The starting design was a nanobody (VHH) modelled against a DUF2218 domain-containing protein from Lentzea, or possibly one domain of it. All structures and outcomes described here were computed, and none came from an experiment.

Target sequence: MTEFTSVGRSATDRASRYGSQLVKHFTHKDLEGSWEDTRGFVRFSLGLAEFEASSDALVMRVVCSSEEDVARLQDVVERHLVRFGTRDELTVTWS

Starting nanobody: QVQLVETGGGLVQPGGSLRLSCTASGFTFSEIFMYWVRQAPGKGLEWLSGIGTVGGRESYARSVKGRFTISRDNAKNTLYLQMNSLQPDDTAVYFCVKDGDSIDPGRDEEYWGQGTQVTVSS

This is the structural model for those sequences.
Amino acid sequence: MTEFTSVGRSATDRASRYGSQLVKHFTHKDLEGSWEDTRGFVRFSLGLAEFEASSDALVMRVVCSSEEDVARLQDVVERHLVRFGTRDELTVTWS
Amino acid sequence: QVQLVETGGGLVQPGGSLRLSCTASGFTFSEIFMYWVRQAPGKGLEWLSGIGTVGGRESYARSVKGRFTISRDNAKNTLYLQMNSLQPDDTAVYFCVKDGDSIDPGRDEEYWGQGTQVTVSS
Repeated sequence: MTEFTSVGRSATDRASRYGSQLVKHFTHKDLEGSWEDTRGFVRFSLGLAEFEASSDALVMRVVCSSEEDVARLQDVVERHLVRFGTRDELTVTWS
Repeated sequence: QVQLVETGGGLVQPGGSLRLSCTASGFTFSEIFMYWVRQAPGKGLEWLSGIGTVGGRESYARSVKGRFTISRDNAKNTLYLQMNSLQPDDTAVYFCVKDGDSIDPGRDEEYWGQGTQVTVSS
């Protein structure tokens, strides 16, 4: 099985708050996921999104079966984070 | 109802350029990931390029990177594909595609336009 991955980073000193908010939002919408301490995940039909909070950033990793799905899942995760973090002007840099 | 209408296809000489447009209606265009695919005669579908909702992040297949440019104009509900340095291998029907809705696009039905023919021939 071929995996395609991308790692995104959003600078914030409220990474755990935003990570938990993201995961809660998606699990409230009936997606599989959990958040514990500083780490979490959400399983989409497109692929897996993993989250890790540090003191200065939220790191998110998407894992999919195609480049197309990586692009789609990056957009889902990014637009929700940016929307939740509008007050902090959050952005995401992907690599 | 969702409608996607592609225009701008046609006959062009090798090395030439074309700009495709896709006018969208029936959904909030600015909130949806949009992309282009093509189908050459007798071939399967080939994903070409996608454009995101936040900051317009662009993605490209290796076969078109550097030659094609995706863009969107949210005020006009229009998706674009600028195609430069066209070669006979680019001959295909080009489709505009609306991704599924916002939470888990893979669970939702994609919508496709009718396609526009691009023919690259001397």

Residues are numbered sequentially along each chain, not by an antibody scheme. The nanobody sat across a highly charged target helix. In CDR1, Phe33 lay against target Ala71, Arg72 and Asp75, while Tyr35 and framework Trp47 met target Glu68. In CDR2, Thr53 hydrogen-bonded to target Asp75, and Val54 rested farther along the helix. CDR3 formed salt bridges to target Arg72 through Asp99 and Glu110, and its tip reached target Phe26, Lys29 and the loop around Ser45.

## Mutant 1: F33K, T53R, V54Y, G106H

The first mutant replaced the binder's helix contacts Phe33, Thr53 and Val54, along with Gly106, which grazed target Ser45, Leu46 and Arg72. It was computed to be strongly unfavorable, and the starting design remained the incumbent. No reliable pose emerged. Larger side chains may have crowded the helix, but no single substitution could be blamed.

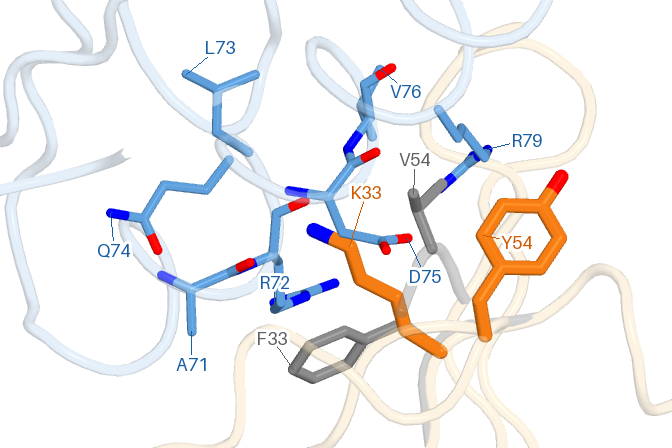
F33K and V54Y overlaid on the earlier pose near target Arg72, Asp75 and Arg79, with old side chains gray, new ones orange and target residues blue. Here and below, any dashes link polar atoms that lie close in one sampled model; only those that persist from model to model count as bonds in the text.

## Mutant 2: D104L

Binder Asp104 had nestled against target Leu31, Phe44 and Ser45, hydrogen-bonding to the serine's side chain and backbone. Leucine in its place was computed to be highly unfavorable. The nanobody could not be placed with confidence. Leucine's side chain cannot form hydrogen bonds, so those to Ser45 probably mattered despite the hydrophobic neighbors.

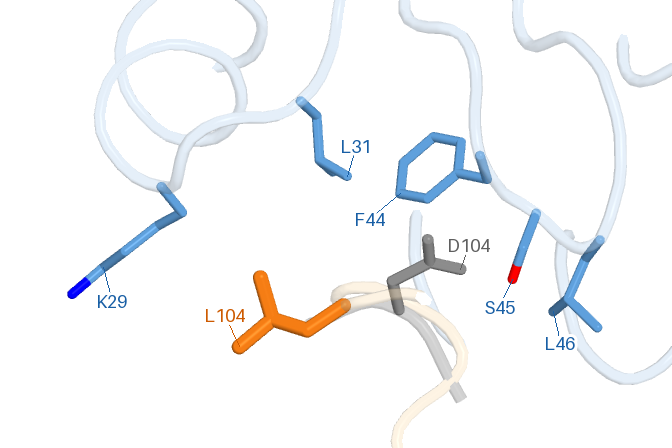
D104L overlaid on the earlier pose beside target Leu31, Phe44 and Ser45.

## Mutant 3: F33Y, V54T

Hydroxyl groups were introduced at binder Phe33, which covered target Ala71, Arg72 and Asp75, and at Val54, which touched target Glu78, Arg79 and Val82. The pair was computed to be unfavorable. The pose was uncertain, and this mutant alone could not show which substitution was responsible.

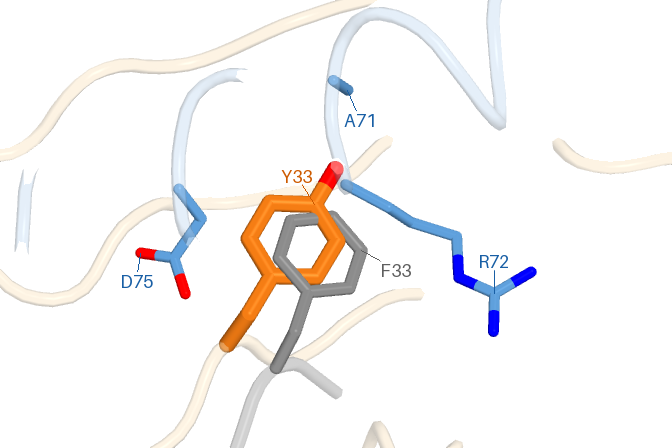
F33Y with target Ala71, Arg72 and Asp75.

## Mutant 4: F33Y

Here only binder Phe33, lying over target Ala71, Arg72 and Asp75, became tyrosine. The change was computed to be about neutral and was not kept. Tyrosine met the same target residues, so its hydroxyl seemed tolerated. This pointed to V54T, alone or in combination, as the liability in mutant 3, perhaps because it made a packing contact more polar.

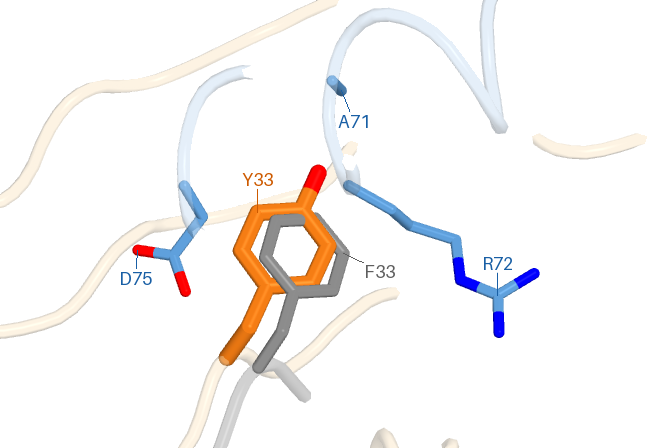
The lone F33Y substitution against target Ala71, Arg72 and Asp75.

## Mutant 5: V54R, D99Q

Binder Val54 had leaned on target Glu78, Arg79 and Val82, and binder Asp99 had paired with target Arg72. Replacing both was computed to be unfavorable. No dependable pose was found. Glutamine cannot keep a salt bridge, and the new arginine may have been repelled by target Arg79, though neither effect was isolated.

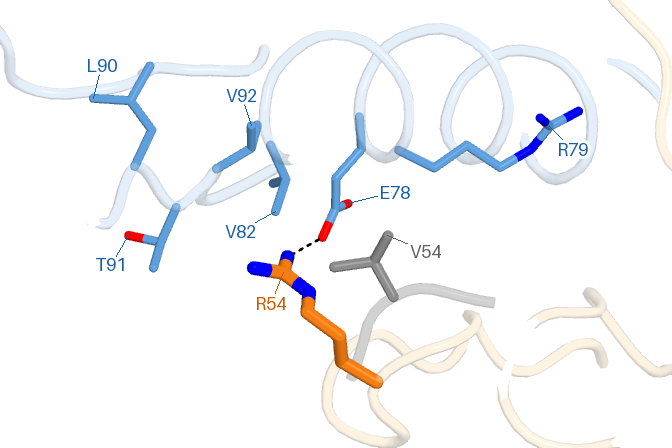
V54R near target Glu78, Arg79, Val82 and Val92.

## Mutant 6: E31K

This substitution reversed the charge of CDR1 Glu31, which only brushed target Arg79. It was computed to be strongly favorable, and the mutant became the incumbent. Lys31 made no persistent target contact, although framework Arg62 gained a backbone hydrogen bond to target Glu67. The contacts did not explain so large a gain. One possibility is a better long-range charge match to the helix's many acidic residues.

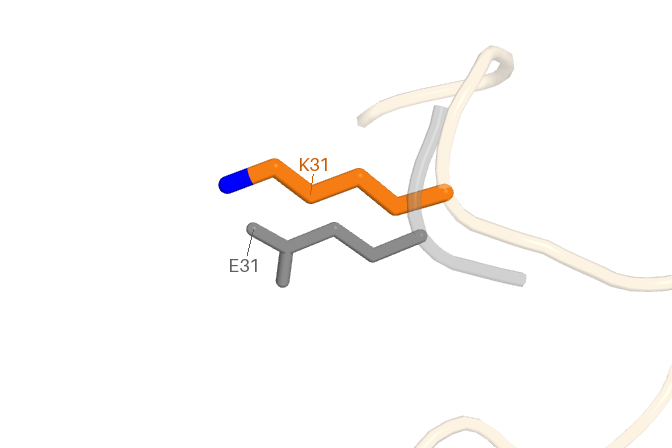
E31K, with no target residue near enough to be drawn.

## Mutant 7: F33E, Y35H, I103Q, E110Q

In the incumbent, Phe33 lay on the target helix, Tyr35 bonded to target Glu68, and Ile103 touched target His25, Phe26 and Lys29. Binder Glu110 paired with target Arg72 but sat near the like-charged Glu68. Changing all four was computed to be very unfavorable. The pose was unresolved, though a glutamate at position 33, next to target Asp75, was a plausible cause.

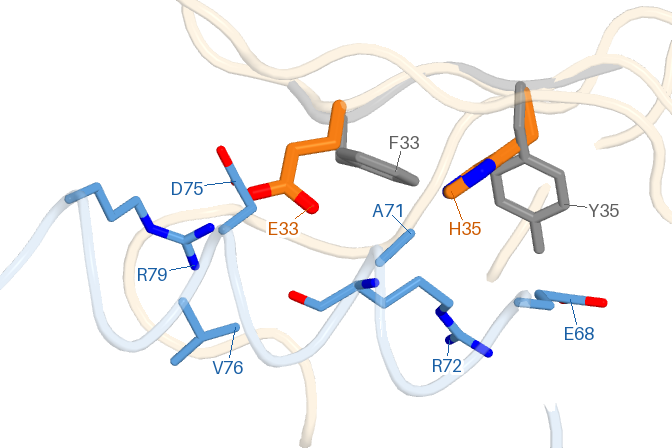
F33E and Y35H overlaid on the earlier pose by target Glu68, Ala71, Arg72 and Asp75.

## Mutant 8: V54E, R57L, D99G, E110D

Binder Arg57 by now formed a salt bridge with target Glu78, bonded to the backbone of target Val92 and lay against Trp94. It was replaced together with binder Val54, also beside Glu78, and with Asp99 and Glu110, the partners of target Arg72. The result was computed to be strongly unfavorable. There was no trustworthy pose. Lost salt bridges and a new negative charge near Glu78 could each have contributed.

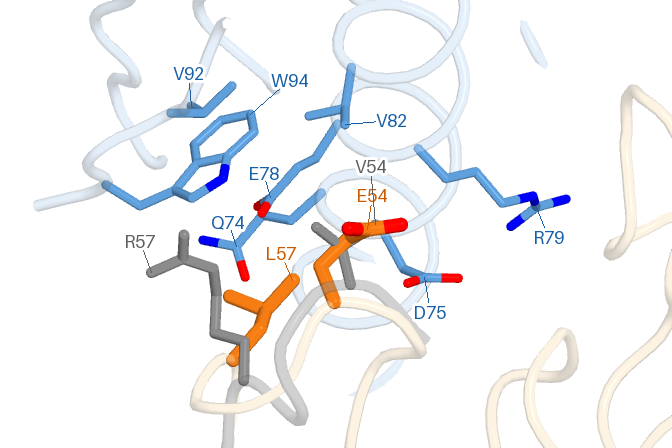
R57L and V54E among target Glu78, Arg79, Val92 and Trp94.

## Mutant 9: G56D, I103P, G106K, E110Q

Binder Gly56 had no stable contact, Ile103 touched target His25, Phe26 and Lys29, and Gly106 skimmed target Ser45, Leu46 and Arg72. Binder Glu110 lay close to both Arg72 and Glu68 of the target. Together the substitutions were computed to be favorable, and all four joined E31K in the incumbent.

Pro103 retained the packing with Phe26 and Lys29, Lys106 and Gln110 touched the target only lightly, and Asp56 stayed free. Binder Pro105 gained a backbone hydrogen bond to Arg72, and binder Arg107 gained salt bridges to target Glu68 and Asp69. Proline may have stiffened CDR3 while glutamine eased repulsion from Glu68, but the credit belonged to the set.

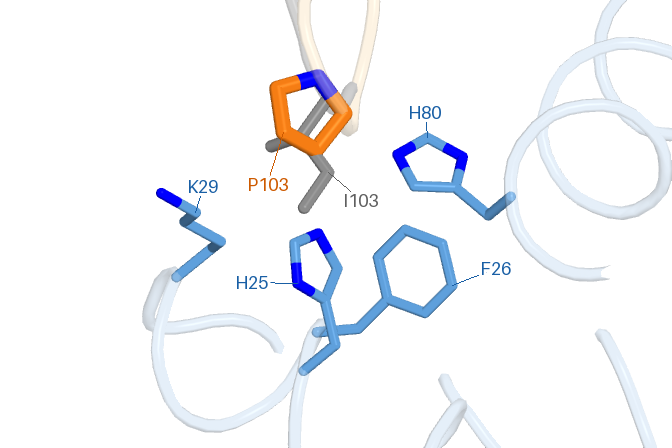
I103P beside target His25, Phe26, Lys29 and His80.

## Mutant 10: F33E, G52R, D104G, R107K

This mutant altered binder Phe33 and Gly52, both near target Asp75, as well as Asp104 on the target's Ser45 loop and Arg107, the partner of target Glu68 and Asp69. It was computed to be unfavorable by a wide margin. No pose was convincing. As in earlier losses, it put charge at position 33 and removed the Asp104 carboxylate, either of which might have been enough.

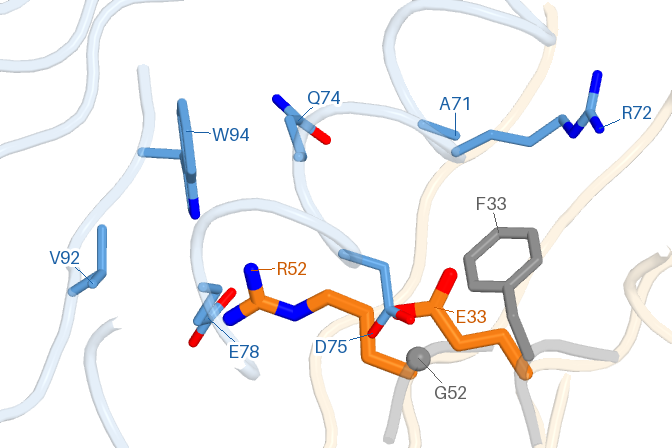
F33E and G52R overlaid on the earlier pose near target Ala71, Arg72, Gln74 and Asp75.

## Mutant 11: G52S, G55R, R107P, E109D

Of the binder residues replaced, only Arg107 was firmly engaged, with target Glu68 and Asp69. Gly52 grazed target Asp75, and Gly55 and Glu109 had no lasting contacts. The combination was computed to be unfavorable.

Pro107 lay against target Ser45 and made a backbone hydrogen bond to Arg72, but the salt bridges were gone, and the other new residues made only glancing contact. Hydrogen bonds shifted elsewhere, with binder Arg57 trading target Val92 for Gln74, and binder Asp104 came away from target Phe44. The new contacts apparently did not repay those lost.

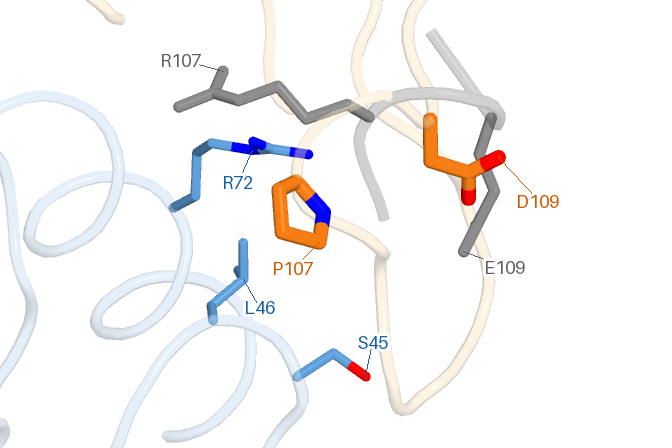
R107P and E109D near target Ser45, Leu46 and Arg72, with the old binder overlaid on the new pose.

## Mutant 12: F33V

Valine replaced the binder's Phe33 ring, which spanned target Ala71, Arg72 and Asp75. This single substitution was computed to be highly unfavorable. The model settled on no clear pose. Since tyrosine had been tolerated, the short, branched valine probably lacked the reach to cover this patch.

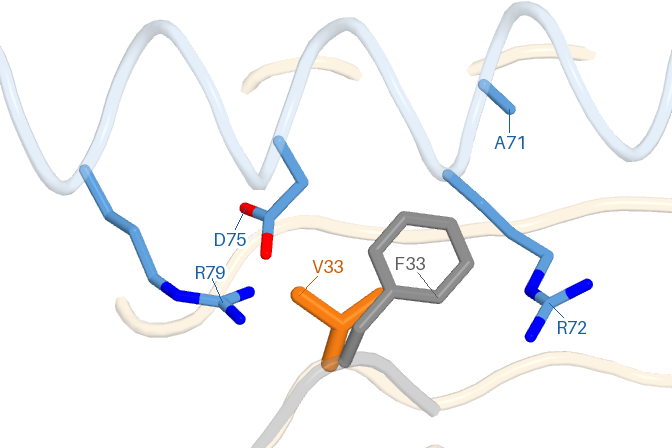
F33V overlaid on the earlier pose facing target Ala71, Arg72, Asp75 and Arg79.

## Mutant 13: F33M, Y35H

Binder Phe33, on that same patch, was changed along with Tyr35, which hydrogen-bonded to target Glu68. The pair was computed to be favorable and was carried into the incumbent. Met33 preserved the contacts with target Ala71, Arg72 and Asp75, while His35 rested on Arg72 instead of Glu68. Binder Val54 lost touch with target Val82. A long, flexible methionine and a smaller neighboring ring may have fitted more closely around Arg72.

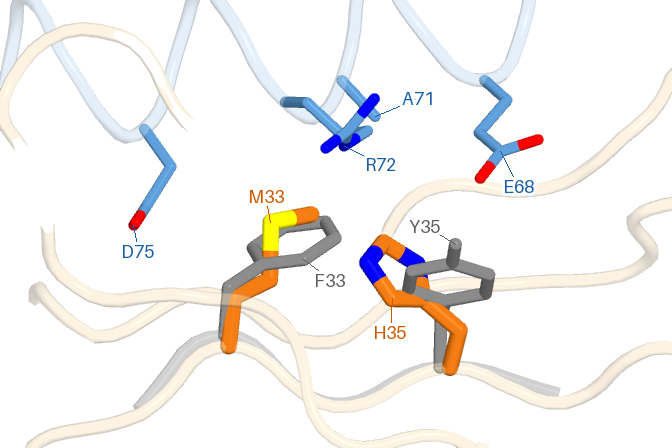
F33M and Y35H with target Glu68, Ala71, Arg72 and Asp75.

## Mutant 14: M33F, G52S

Binder Met33, touching target Ala71, Arg72 and Asp75, reverted to phenylalanine, and binder Gly52, at the edge of Asp75, became serine. The outcome was computed to be strongly unfavorable. Phe33 now missed Arg72, Ser52 held no steady contact, and binder Thr53 lost its packing against Asp75. Binder Arg57 again left target Val92 for Gln74. Phenylalanine may pair poorly with His35, or serine may have displaced CDR2, since the same Arg57 shift accompanied G52S in mutant 11.

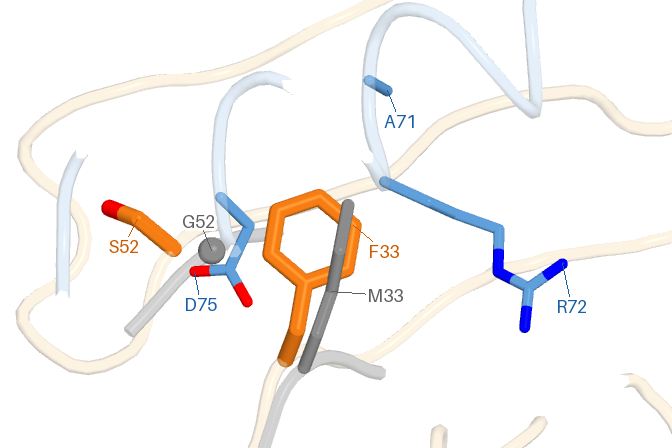
M33F and G52S beside target Ala71, Arg72 and Asp75.

## Mutant 15: S30G, H35Y

Binder His35, resting on target Arg72, went back to tyrosine, and Ser30, which had no stable contact, became glycine. This was computed to be very unfavorable. Tyr35 recovered its packing and hydrogen bond with target Glu68, so the contacts gave no clear explanation. Met33 may depend on His35 as its neighbor, although a loosening of CDR1 by glycine could not be excluded.

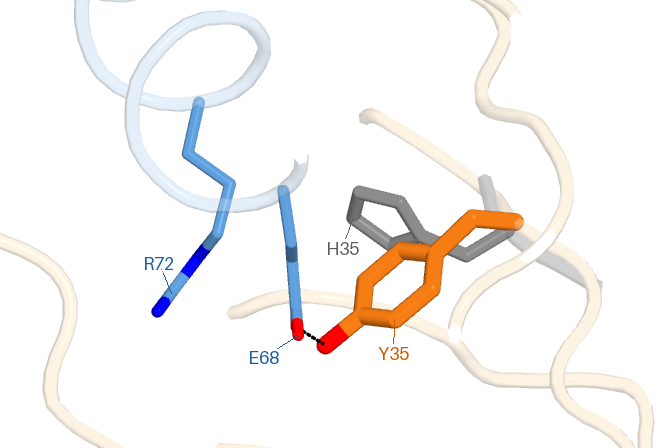
H35Y with target Glu68 and Arg72.

## Mutant 16: G52Y, P103V, D104F, R107H

Binder Gly52 had bordered target Asp75, and Pro103 had lain against target Phe26 and Lys29. Binder Asp104 held target Ser45, and Arg107 paired with target Glu68 and Asp69. Their joint replacement was computed to be strongly unfavorable, leaving the incumbent in place.

Tyr52 lay along the helix and bonded to target Gln74, Val103 made a backbone hydrogen bond to target Arg79, Phe104 met target Lys29, Leu31 and Phe44, and His107 bonded to target Asp69 and Arg72. These contacts seemingly could not replace the Ser45 hydrogen bonds and the Arg107 salt bridges.

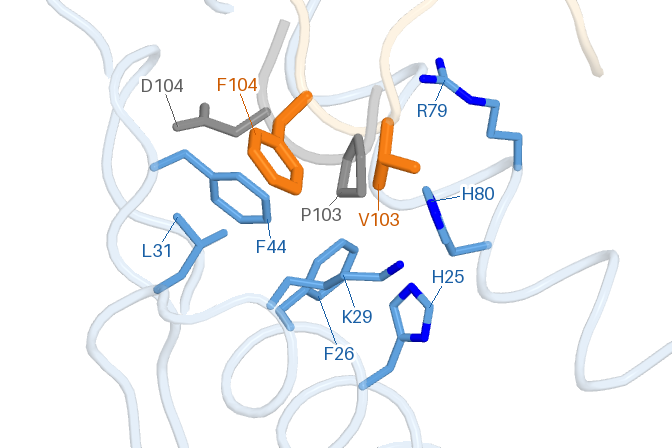
D104F and P103V among target Phe26, Lys29, Leu31, Phe44 and Arg79.

## The resulting design

The best design overall was mutant 13, carrying E31K, F33M, Y35H, G56D, I103P, G106K and E110Q. Its predicted binding was far more favorable than that of the starting design, and its interface was modelled with confidence.

Final nanobody: QVQLVETGGGLVQPGGSLRLSCTASGFTFSKIMMHWVRQAPGKGLEWLSGIGTVGDRESYARSVKGRFTISRDNAKNTLYLQMNSLQPDDTAVYFCVKDGDSPDPKRDEQYWGQGTQVTVSS

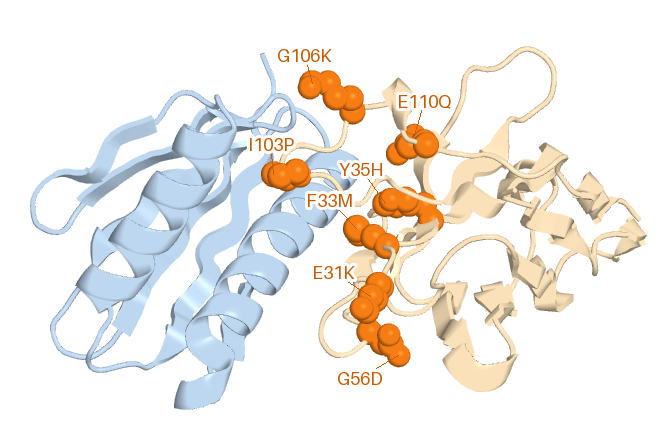
The whole final complex, with the target pale blue, the binder pale orange and side chains that differ from the start as orange spheres.

## What the predictions favored

The predictions favored a binder that covered the target helix around Arg72 and met the surrounding charges with suitable partners. Binder position 33 called for a long or aromatic, uncharged side chain, and methionine with His35 was the best pairing tried. The modelled polar network linked binder Thr53 to target Asp75, Arg57 to Glu78, Asp99 to Arg72, and Arg107 to Glu68 and Asp69, although these binder residues were only ever changed in groups. At the CDR3 tip, the preference was for Asp104, able to hydrogen-bond to target Ser45. Lysine was strongly favored over glutamate at peripheral position 31, and Asp56, Pro103, Lys106 and Gln110 were favored as a set.

The clearest things to avoid were a short, branched residue at binder position 33 and a hydrophobic replacement for Asp104. Combined mutants also argued, less directly, against charge at position 33, polar or bulky replacements for Val54, a side chain in place of Gly52, and giving up the salt bridges of Arg57, Asp99 or Arg107.